# Substitutions in a minibinder against 3-dehydroquinate dehydratase

Target, 3-dehydroquinate dehydratase: MLLILNGPNLNRLGLREPGVYGSQTLEDLERQCEAWGAELEMSVTCRQSNYEGQLLEWVQDAEEQGFTGLVINPGALTHYSYALRDAIAGQRLPVVEVHISNVDAREEFRHQSVTAAVCRGKISGLGFSGYRLAMEYLAEVLE

Starting binder: PSEQEMADEVQEGYEEAQVLINIFAERGNKEGEKTAKKVYKKLEELYEKDLEKAASFALKTAQIFFAYIKGKITDEEAIEKMKELLAQ

Folding the sequences together gives this model.
């Protein structure tokens, strides 16, 4: 029922030398989202792309494919992709935007999200837990 | 900056460099694509050696990226700035 989308370069999350991100990978995140979905009695599909066009199509087609809500981490697309904004605005499913880091604590040029304005809301800076919280919100809204 | 803040800068730098690679590839700008790939690789090399240097490089990458997506610099100017960054 839920579609979890991750944007550019998130496929390489945690695959480099150890730092704060060194032990947690996209695969780890996807397994956690599936486990959280099972706890919420909701099926979860996780997808990632480095390509804007692929993410647009997944958002546009989600309702027709039987999804009922979306969680999206757009990565760097967050700050400039009006195409992704239009794709989100042009469909009816609730979308929650998620960021692993606290983008508001970063450089001023990262503070603006062009996509958040057309999402139901945004969760930022809570690590992987932000995905769980978005899923819990969507589970509640879809009941 | 904390170790977490520097790691965040580096991860975001990877994301921004990946988007630059994709934009130049989609536009058929081979020089831009090649240069953005070098920026990505340099960031990986720095991250393996020195988080502070990697974060500094990532911040400069971000400055080029945001200037470019806001329309303040052209494709050629973005490529030139990436080449200047790589030459440091």
């Amino acid at each position: 029922m839920l579609l979890i989308l991750n944007g550019p370069n998130l496929n390489r999350l945690g695959l480099r030398e150890p730092g704060v991100y060194g032990s947690q990978t996209l695969e780890d995140l996807e397994r956690q989202c599936e486990a959280w979905g099972a706890e919420l009695e909701m099926s979860v599909t996780c997808r990632q792309s480095n390509y804007e066009g692929q993410l647009l199509e997944w958002v546009q087609d989600a309702e027709e494919q039987g999804f009922t809500g979306l969680v999206i981490n757009p990565g760097a697309l967050t700050h400039y992709s009006y195409a992704l904004r239009d794709a989100i605005a042009g469909q009816r499913l609730p979308v929650v935007e998620v960021h692993i880091s606290n983008v508001d604590a970063r450089e001023e040029f990262r503070h603006q999200s062009v996509t958040a304005a057309v999402c139901r809301g945004k969760i930022s800076g809570l690590g992987f837990s932000g995905y769980r919280l978005a899923m819990e919100y969507l589970a509640e809204v879809l009941e | 900056p904390s170790e977490q803040e520097m790691a965040d800068e580096v991860q975001e730098g990877y994301e921004e460099a990946q988007v630059l690679i994709n934009i130049f590839a989609e536009r058929g700008n081979k020089e831009g694509e090649k240069t953005a790939k070098k920026v990505y690789k340099k960031l990986e090399e720095l991250y393996e050696k020195d988080l502070e240097k990697a974060a500094s490089f990532a911040l400069k990458t971000a400055q080029i990226f945001f200037a470019y997506i806001k329309g303040k610099i052209t494709d050629e100017e973005a490529i030139e700035k990436m080449k200047e960054l790589l030459a440091q």

Every structure here is computed, and every verdict on binding comes from a prediction of the interface, not a measurement.

## Candidate 1: Y14L, N22D, Y47A

In the starting binder, the first incumbent, Y14 and Y47 rest against target R16, Y14 with a hydrogen bond. Binder N22 meets target Y51 and hydrogen-bonds to the N50 backbone. With these substitutions the modelled interface deteriorates. L14 and D22 keep their packing without the hydrogen bonds, and A47 hardly reaches R16. Aspartate lacks asparagine's donor group, which may contribute, but the effects cannot be separated.

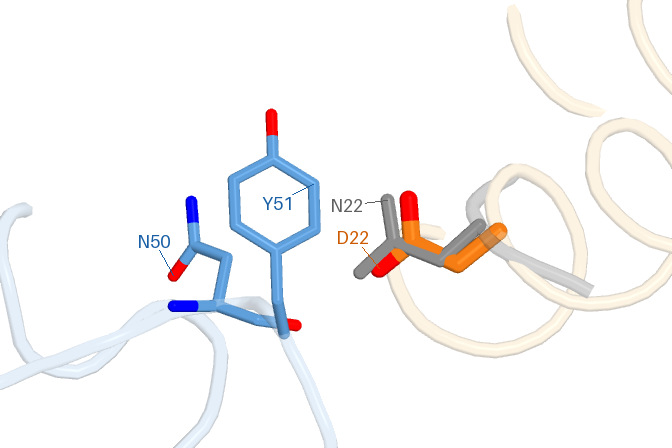
N22D beside target N50 and Y51, with the old side chain gray, the new one orange and target residues blue. Here and below, any dashes link polar atoms that lie close in one sampled model; the description keeps to bonds found in a majority of the models.

## Candidate 2: A7L, L59V, F65L

Binder A7, on helix 1, touches target V20. On helix 3, L59 meets target E107, and F65 lies against target A76 and Y80. The interface deteriorates sharply. L7 finds no lasting partner, V59 adds target F109, and L65 keeps only Y80. Losing the ring at 65 plausibly loosens the packing, though either other substitution could share the blame.

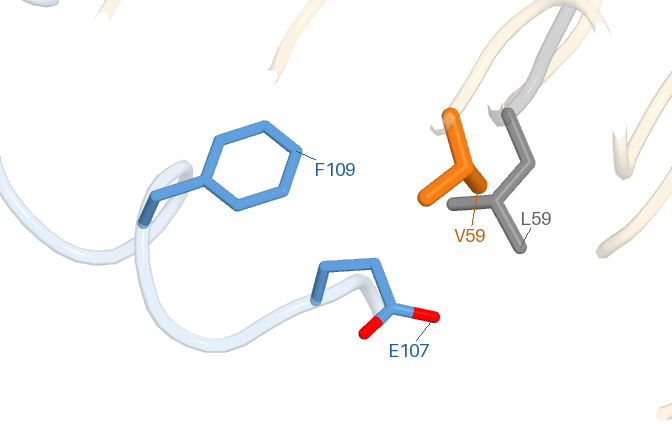
L59V with target E107 and F109.

## Candidate 3: V19W

V19, on binder helix 1, sits against target P8 and Y80. Tryptophan causes a large deterioration, and the binder can no longer be placed reliably. The likely reason is that an indole is too bulky for a space that suits valine.

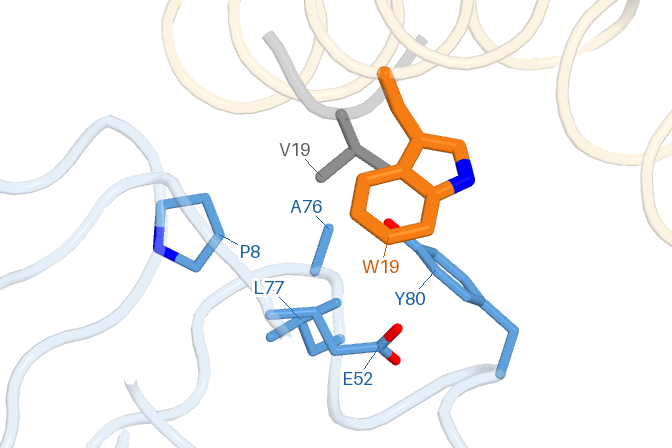
V19W among target P8, E52, A76, L77 and Y80.

## Candidate 4: K70R

Binder K70, on helix 3, only grazes target Q112. The modelled interface holds level, so the incumbent stays. R70 lies against target F109 and hydrogen-bonds to its backbone, but these added contacts bring no evident benefit.

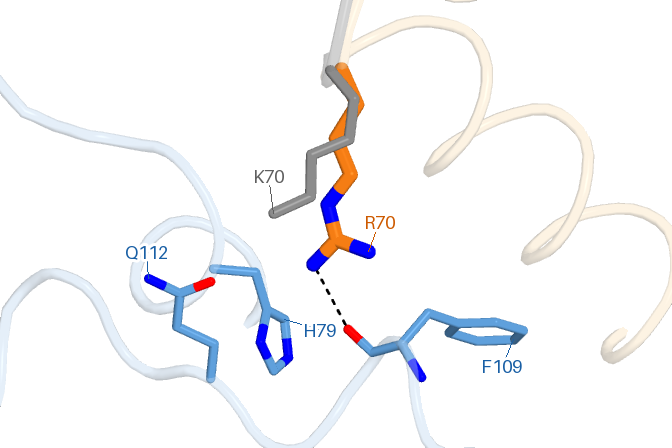
K70R near target H79, F109 and Q112.

## Candidate 5: Q4E, Y14F, E48I

Binder Q4 brushes target V20 and Y21, Y14 hydrogen-bonds to target R16, and E48 has no stable partner. The result is essentially unchanged. E4 and I48 make no consistent contact, while F14 leaves R16 and just reaches target N9. The tyrosine's hydrogen bond appears dispensable here.

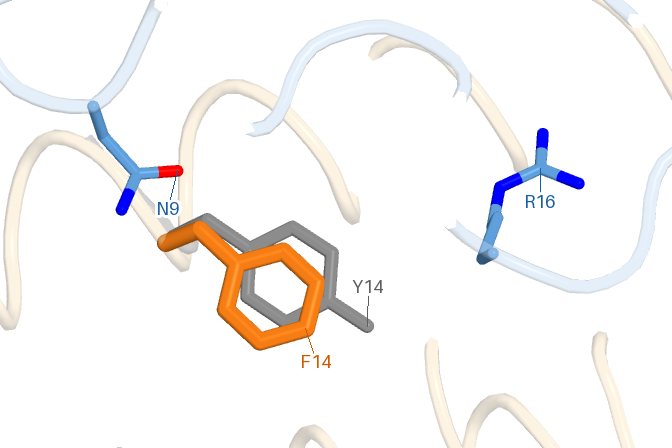
Y14F with target N9 and R16.

## Candidate 6: E16Q

On binder helix 1, E16 forms a salt bridge with target R110. Swapping it for the neutral amide makes the interface deteriorate. Q16 only skims target A76 and R110, and binder E12 stops packing against R110. Since the side chain's size hardly changes, its charge is probably what matters.

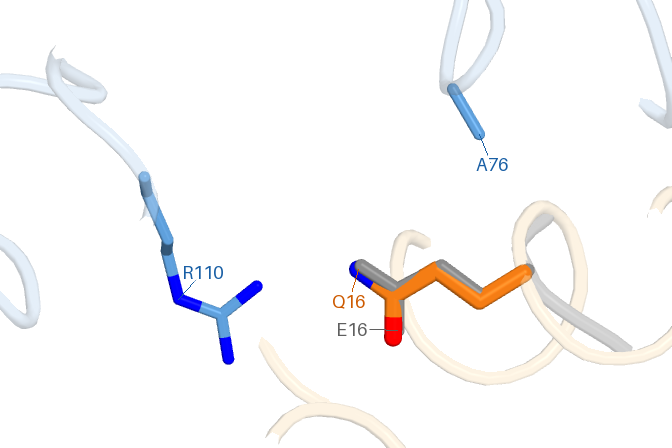
E16Q beside target A76 and R110.

## Candidate 7: D8Q, E44I, F66M

Binder D8 hydrogen-bonds to target Y21 and touches S101. Binder E44 pairs with target R12, and F66 nestles among target H79, F109 and R110. The deterioration is severe, leaving no dependable bound arrangement. Removing two acids and a ring from a site rich in arginines and aromatics may be too much at once.

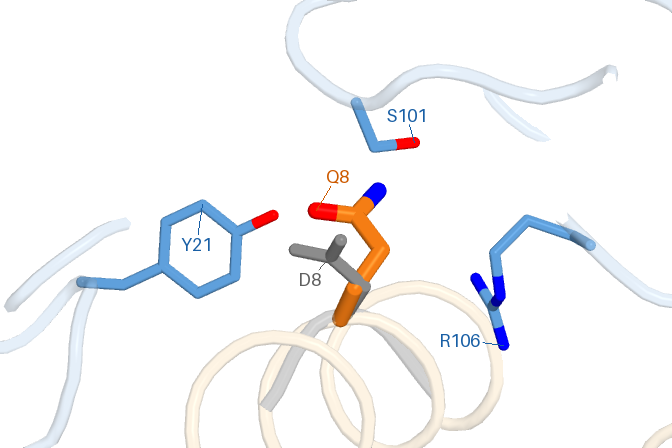
D8Q, laid onto the earlier design's pose, with target Y21, S101 and R106.

## Candidate 8: E12Q, V19A, I69E

Binder E12 forms salt bridges with target R106 and R110 and hydrogen-bonds to S101. Binder V19 and I69 both touch target Y80, along with P8 and H79 respectively. The interface deteriorates heavily, and the binder's placement becomes uncertain. Lost charge pairing, thinner packing and an acid at a hydrophobic contact are all possible causes.

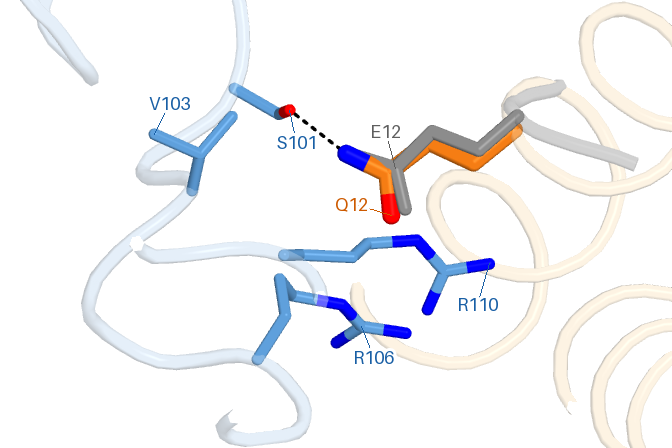
E12Q among target S101, V103, R106 and R110.

## Candidate 9: D8P, E44F, F66V

These substitutions replace binder D8 at target Y21 and S101, E44 at target R12, and F66 at target H79, F109 and R110. A large deterioration follows, with no trustworthy model of the complex. The same acids and ring disappear as in candidate 7, suggesting that at least one is needed. Proline may also distort helix 1.

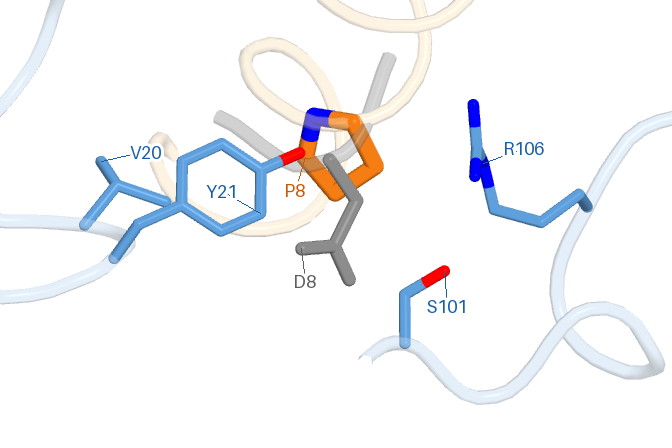
D8P near target V20, Y21, S101 and R106.

## Candidate 10: E3Q, Q4K, E48K

Binder E3 and E48 have no regular partners, and Q4 lightly touches target V20 and Y21. The interface neither improves nor deteriorates appreciably. Q3 grazes Y21, K4 stays free, and K48 meets target E17. These positions seem peripheral enough to tolerate a shift toward positive charge.

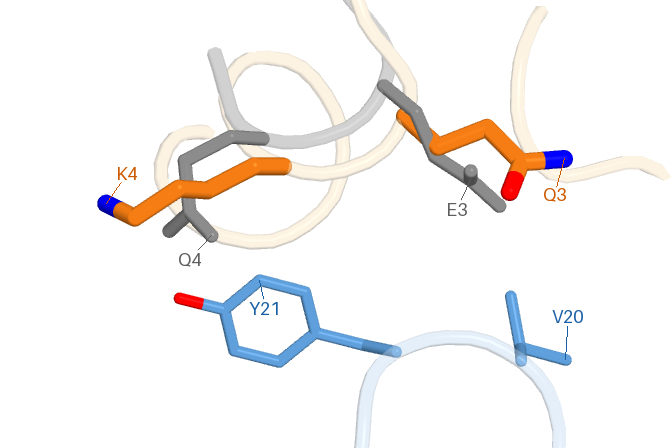
Q4K and E3Q with target V20 and Y21.

## Candidate 11: Y47A

Y47, on binder helix 2, leans on target R16. Trimming it leaves the interface about the same. A47 faintly touches target P18, and binder Y14 gains contact with target N9. The ring looks optional here, which points to Y14L or N22D as the likelier liability in candidate 1.

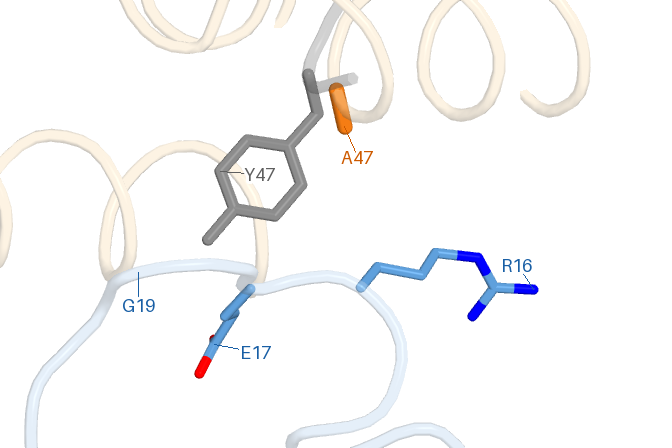
Y47A beside target R16, E17 and G19.

## Candidate 12: E48A, I69V, K70R

Binder E48 has no settled contact, I69 lies against target H79 and Y80, and K70 just reaches target Q112. The modelled interface improves, and all three substitutions pass into a new incumbent. A48 remains free, V69 retains Y80, and R70 hydrogen-bonds to the target F109 backbone. K70R alone was neutral, so the gain presumably needs E48A, I69V or some combination. The contacts do not say which.

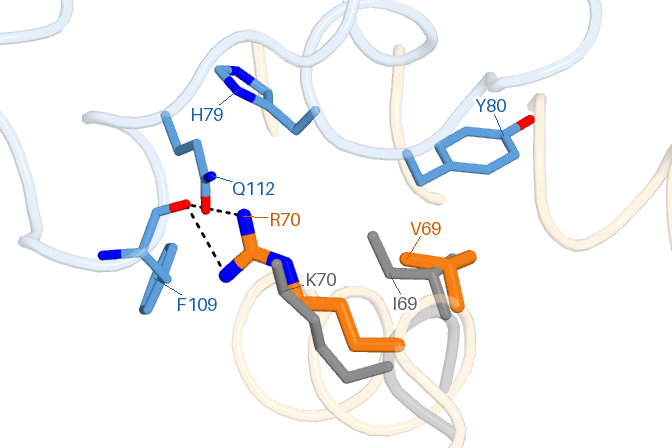
I69V and K70R with target H79, Y80, F109 and Q112.

## Candidate 13: F66Y

In the new incumbent, F66 contacts target H79, F109 and R110. Adding a hydroxyl improves the interface, and this candidate becomes the incumbent. Y66 keeps the same partners, with no hydrogen bond of its own to the target. Elsewhere, binder Q11 gains a hydrogen bond to target N9 and binder L59 reaches F109, while binder E9 and E12 lose their salt bridges to target R106. The benefit may come from a small resettling of the binder.

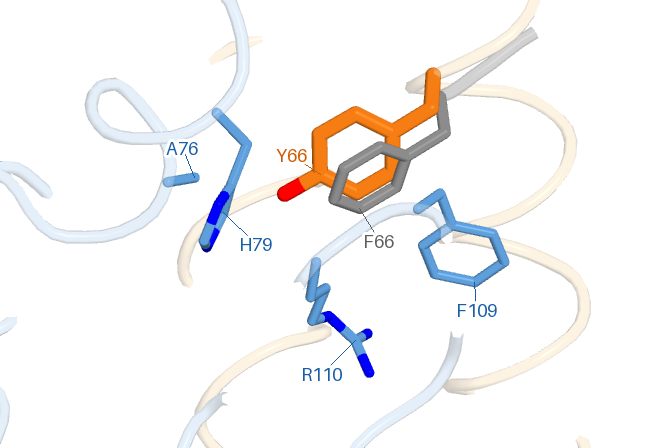
F66Y among target A76, H79, F109 and R110.

## Candidate 14: Y14L, Y66F, V69I

Binder Y14 hydrogen-bonds to target R16, Y66 sits among target H79, F109 and R110, and V69 touches target Y80. With leucine at 14 and the other two reverted, the interface deteriorates. Their packing partners remain, but hydrogen bonds vanish from binder position 14 to R16, Q11 to target N9, and R70 to the H79 backbone. Undoing the favorable F66Y probably explains part of the decline.

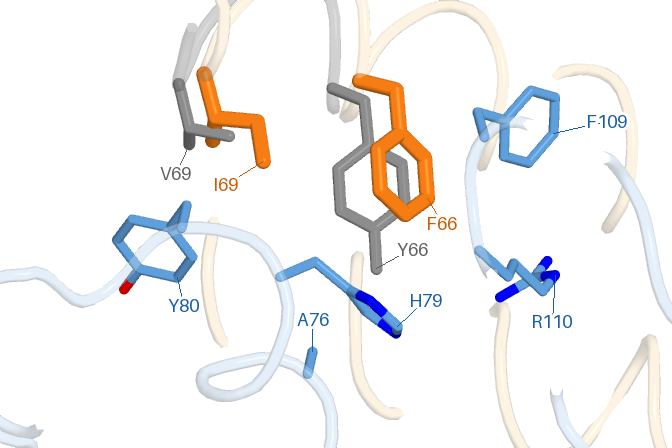
Y66F and V69I with target A76, H79, Y80, F109 and R110.

## Candidate 15: Y40L

From binder helix 2, Y40 hydrogen-bonds to target N9 and R16. The interface deteriorates markedly on this single substitution. L40 scarcely reaches N9, and binder Q11 and Y14 lose their respective hydrogen bonds to N9 and R16. The tyrosine apparently anchors a polar network that a shorter, nonpolar side chain cannot support.

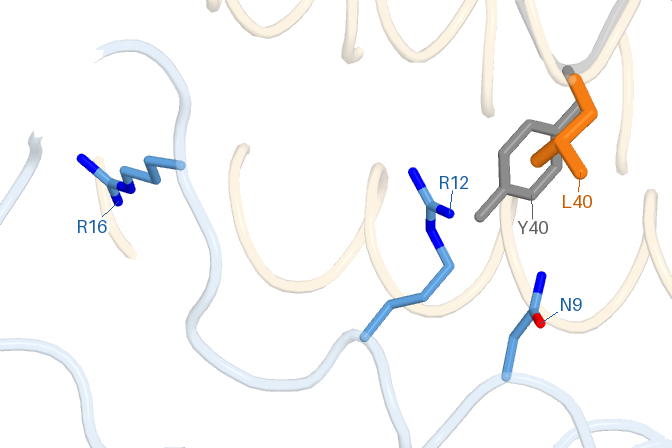
Y40L near target N9, R12 and R16.

## Candidate 16: E9M

Binder E9, on helix 1, forms a salt bridge with target R110 but also lies near the like-charged target E107. Methionine brings a steep deterioration. M9 rests against target R106, the bridge is gone, and binder Q11 and Y14 again lose hydrogen bonds. Attraction to the arginine patch seems to outweigh any repulsion from E107.

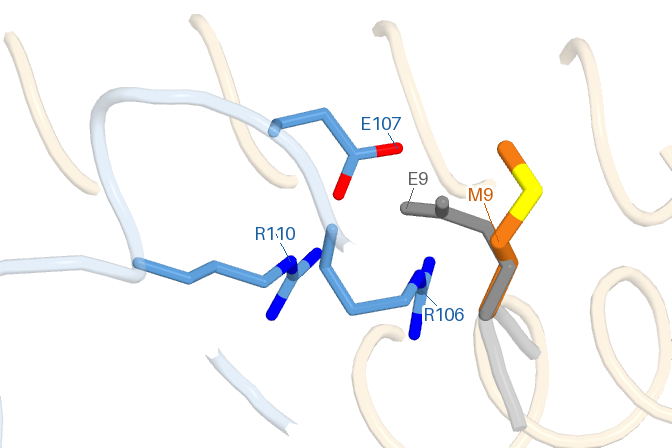
E9M beside target R106, E107 and R110.

## Candidate 17: Y47A, Q63M, V69I

In the incumbent, Y47 contacts target R16 and P18, Q63 meets target F109, and V69 touches target Y80. The modelled interface deteriorates greatly. A47 only brushes target E17, while M63 and I69 keep their partners. Binder Q11 and E15 lose hydrogen bonds to target N9 and the A76 backbone. Y47A was tolerated in the starting design, so either that ring matters more now or the helix 3 substitutions carry a cost.

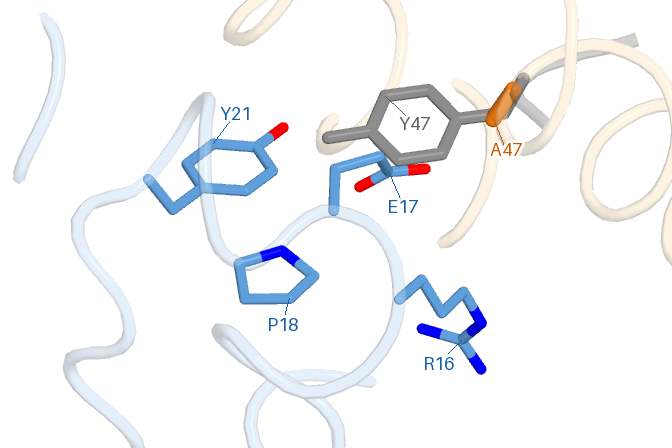
Y47A with target R16, E17, P18 and Y21.

## The final incumbent: E48A, F66Y, I69V, K70R

Candidate 13 is the best design overall. Its interface is predicted with confidence and is greatly improved over the start.

Final binder: PSEQEMADEVQEGYEEAQVLINIFAERGNKEGEKTAKKVYKKLEELYAKDLEKAASFALKTAQIFYAYVRGKITDEEAIEKMKELLAQ

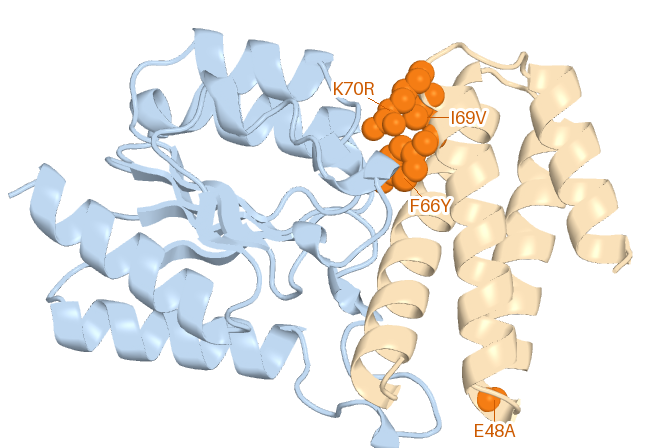
The whole final complex, with the target pale blue, the binder pale orange and side chains that differ from the start as orange spheres.

## What this target wants from a binder

The predictions favor acids on binder helix 1 facing target R106 and R110. Single substitutions support E9 and E16, whereas the evidence for D8 and E12 comes only from combined changes. On helix 2, they favor Y40, whose hydroxyl reaches target N9 and R16.

Around target Y80, the models prefer a compact hydrophobic residue at binder position 19. The best design also has F65 and V69 there, and R70 bonding to the target backbone nearby, though none is shown to help alone. At binder position 66, against target H79, F109 and R110, tyrosine is preferred to phenylalanine.

Binder positions 3, 4 and 48 appear tolerant. For predicted binding, the clearest things to avoid are neutralizing E9 or E16, crowding position 19 with a large ring, and replacing Y40 with a side chain that cannot hydrogen-bond.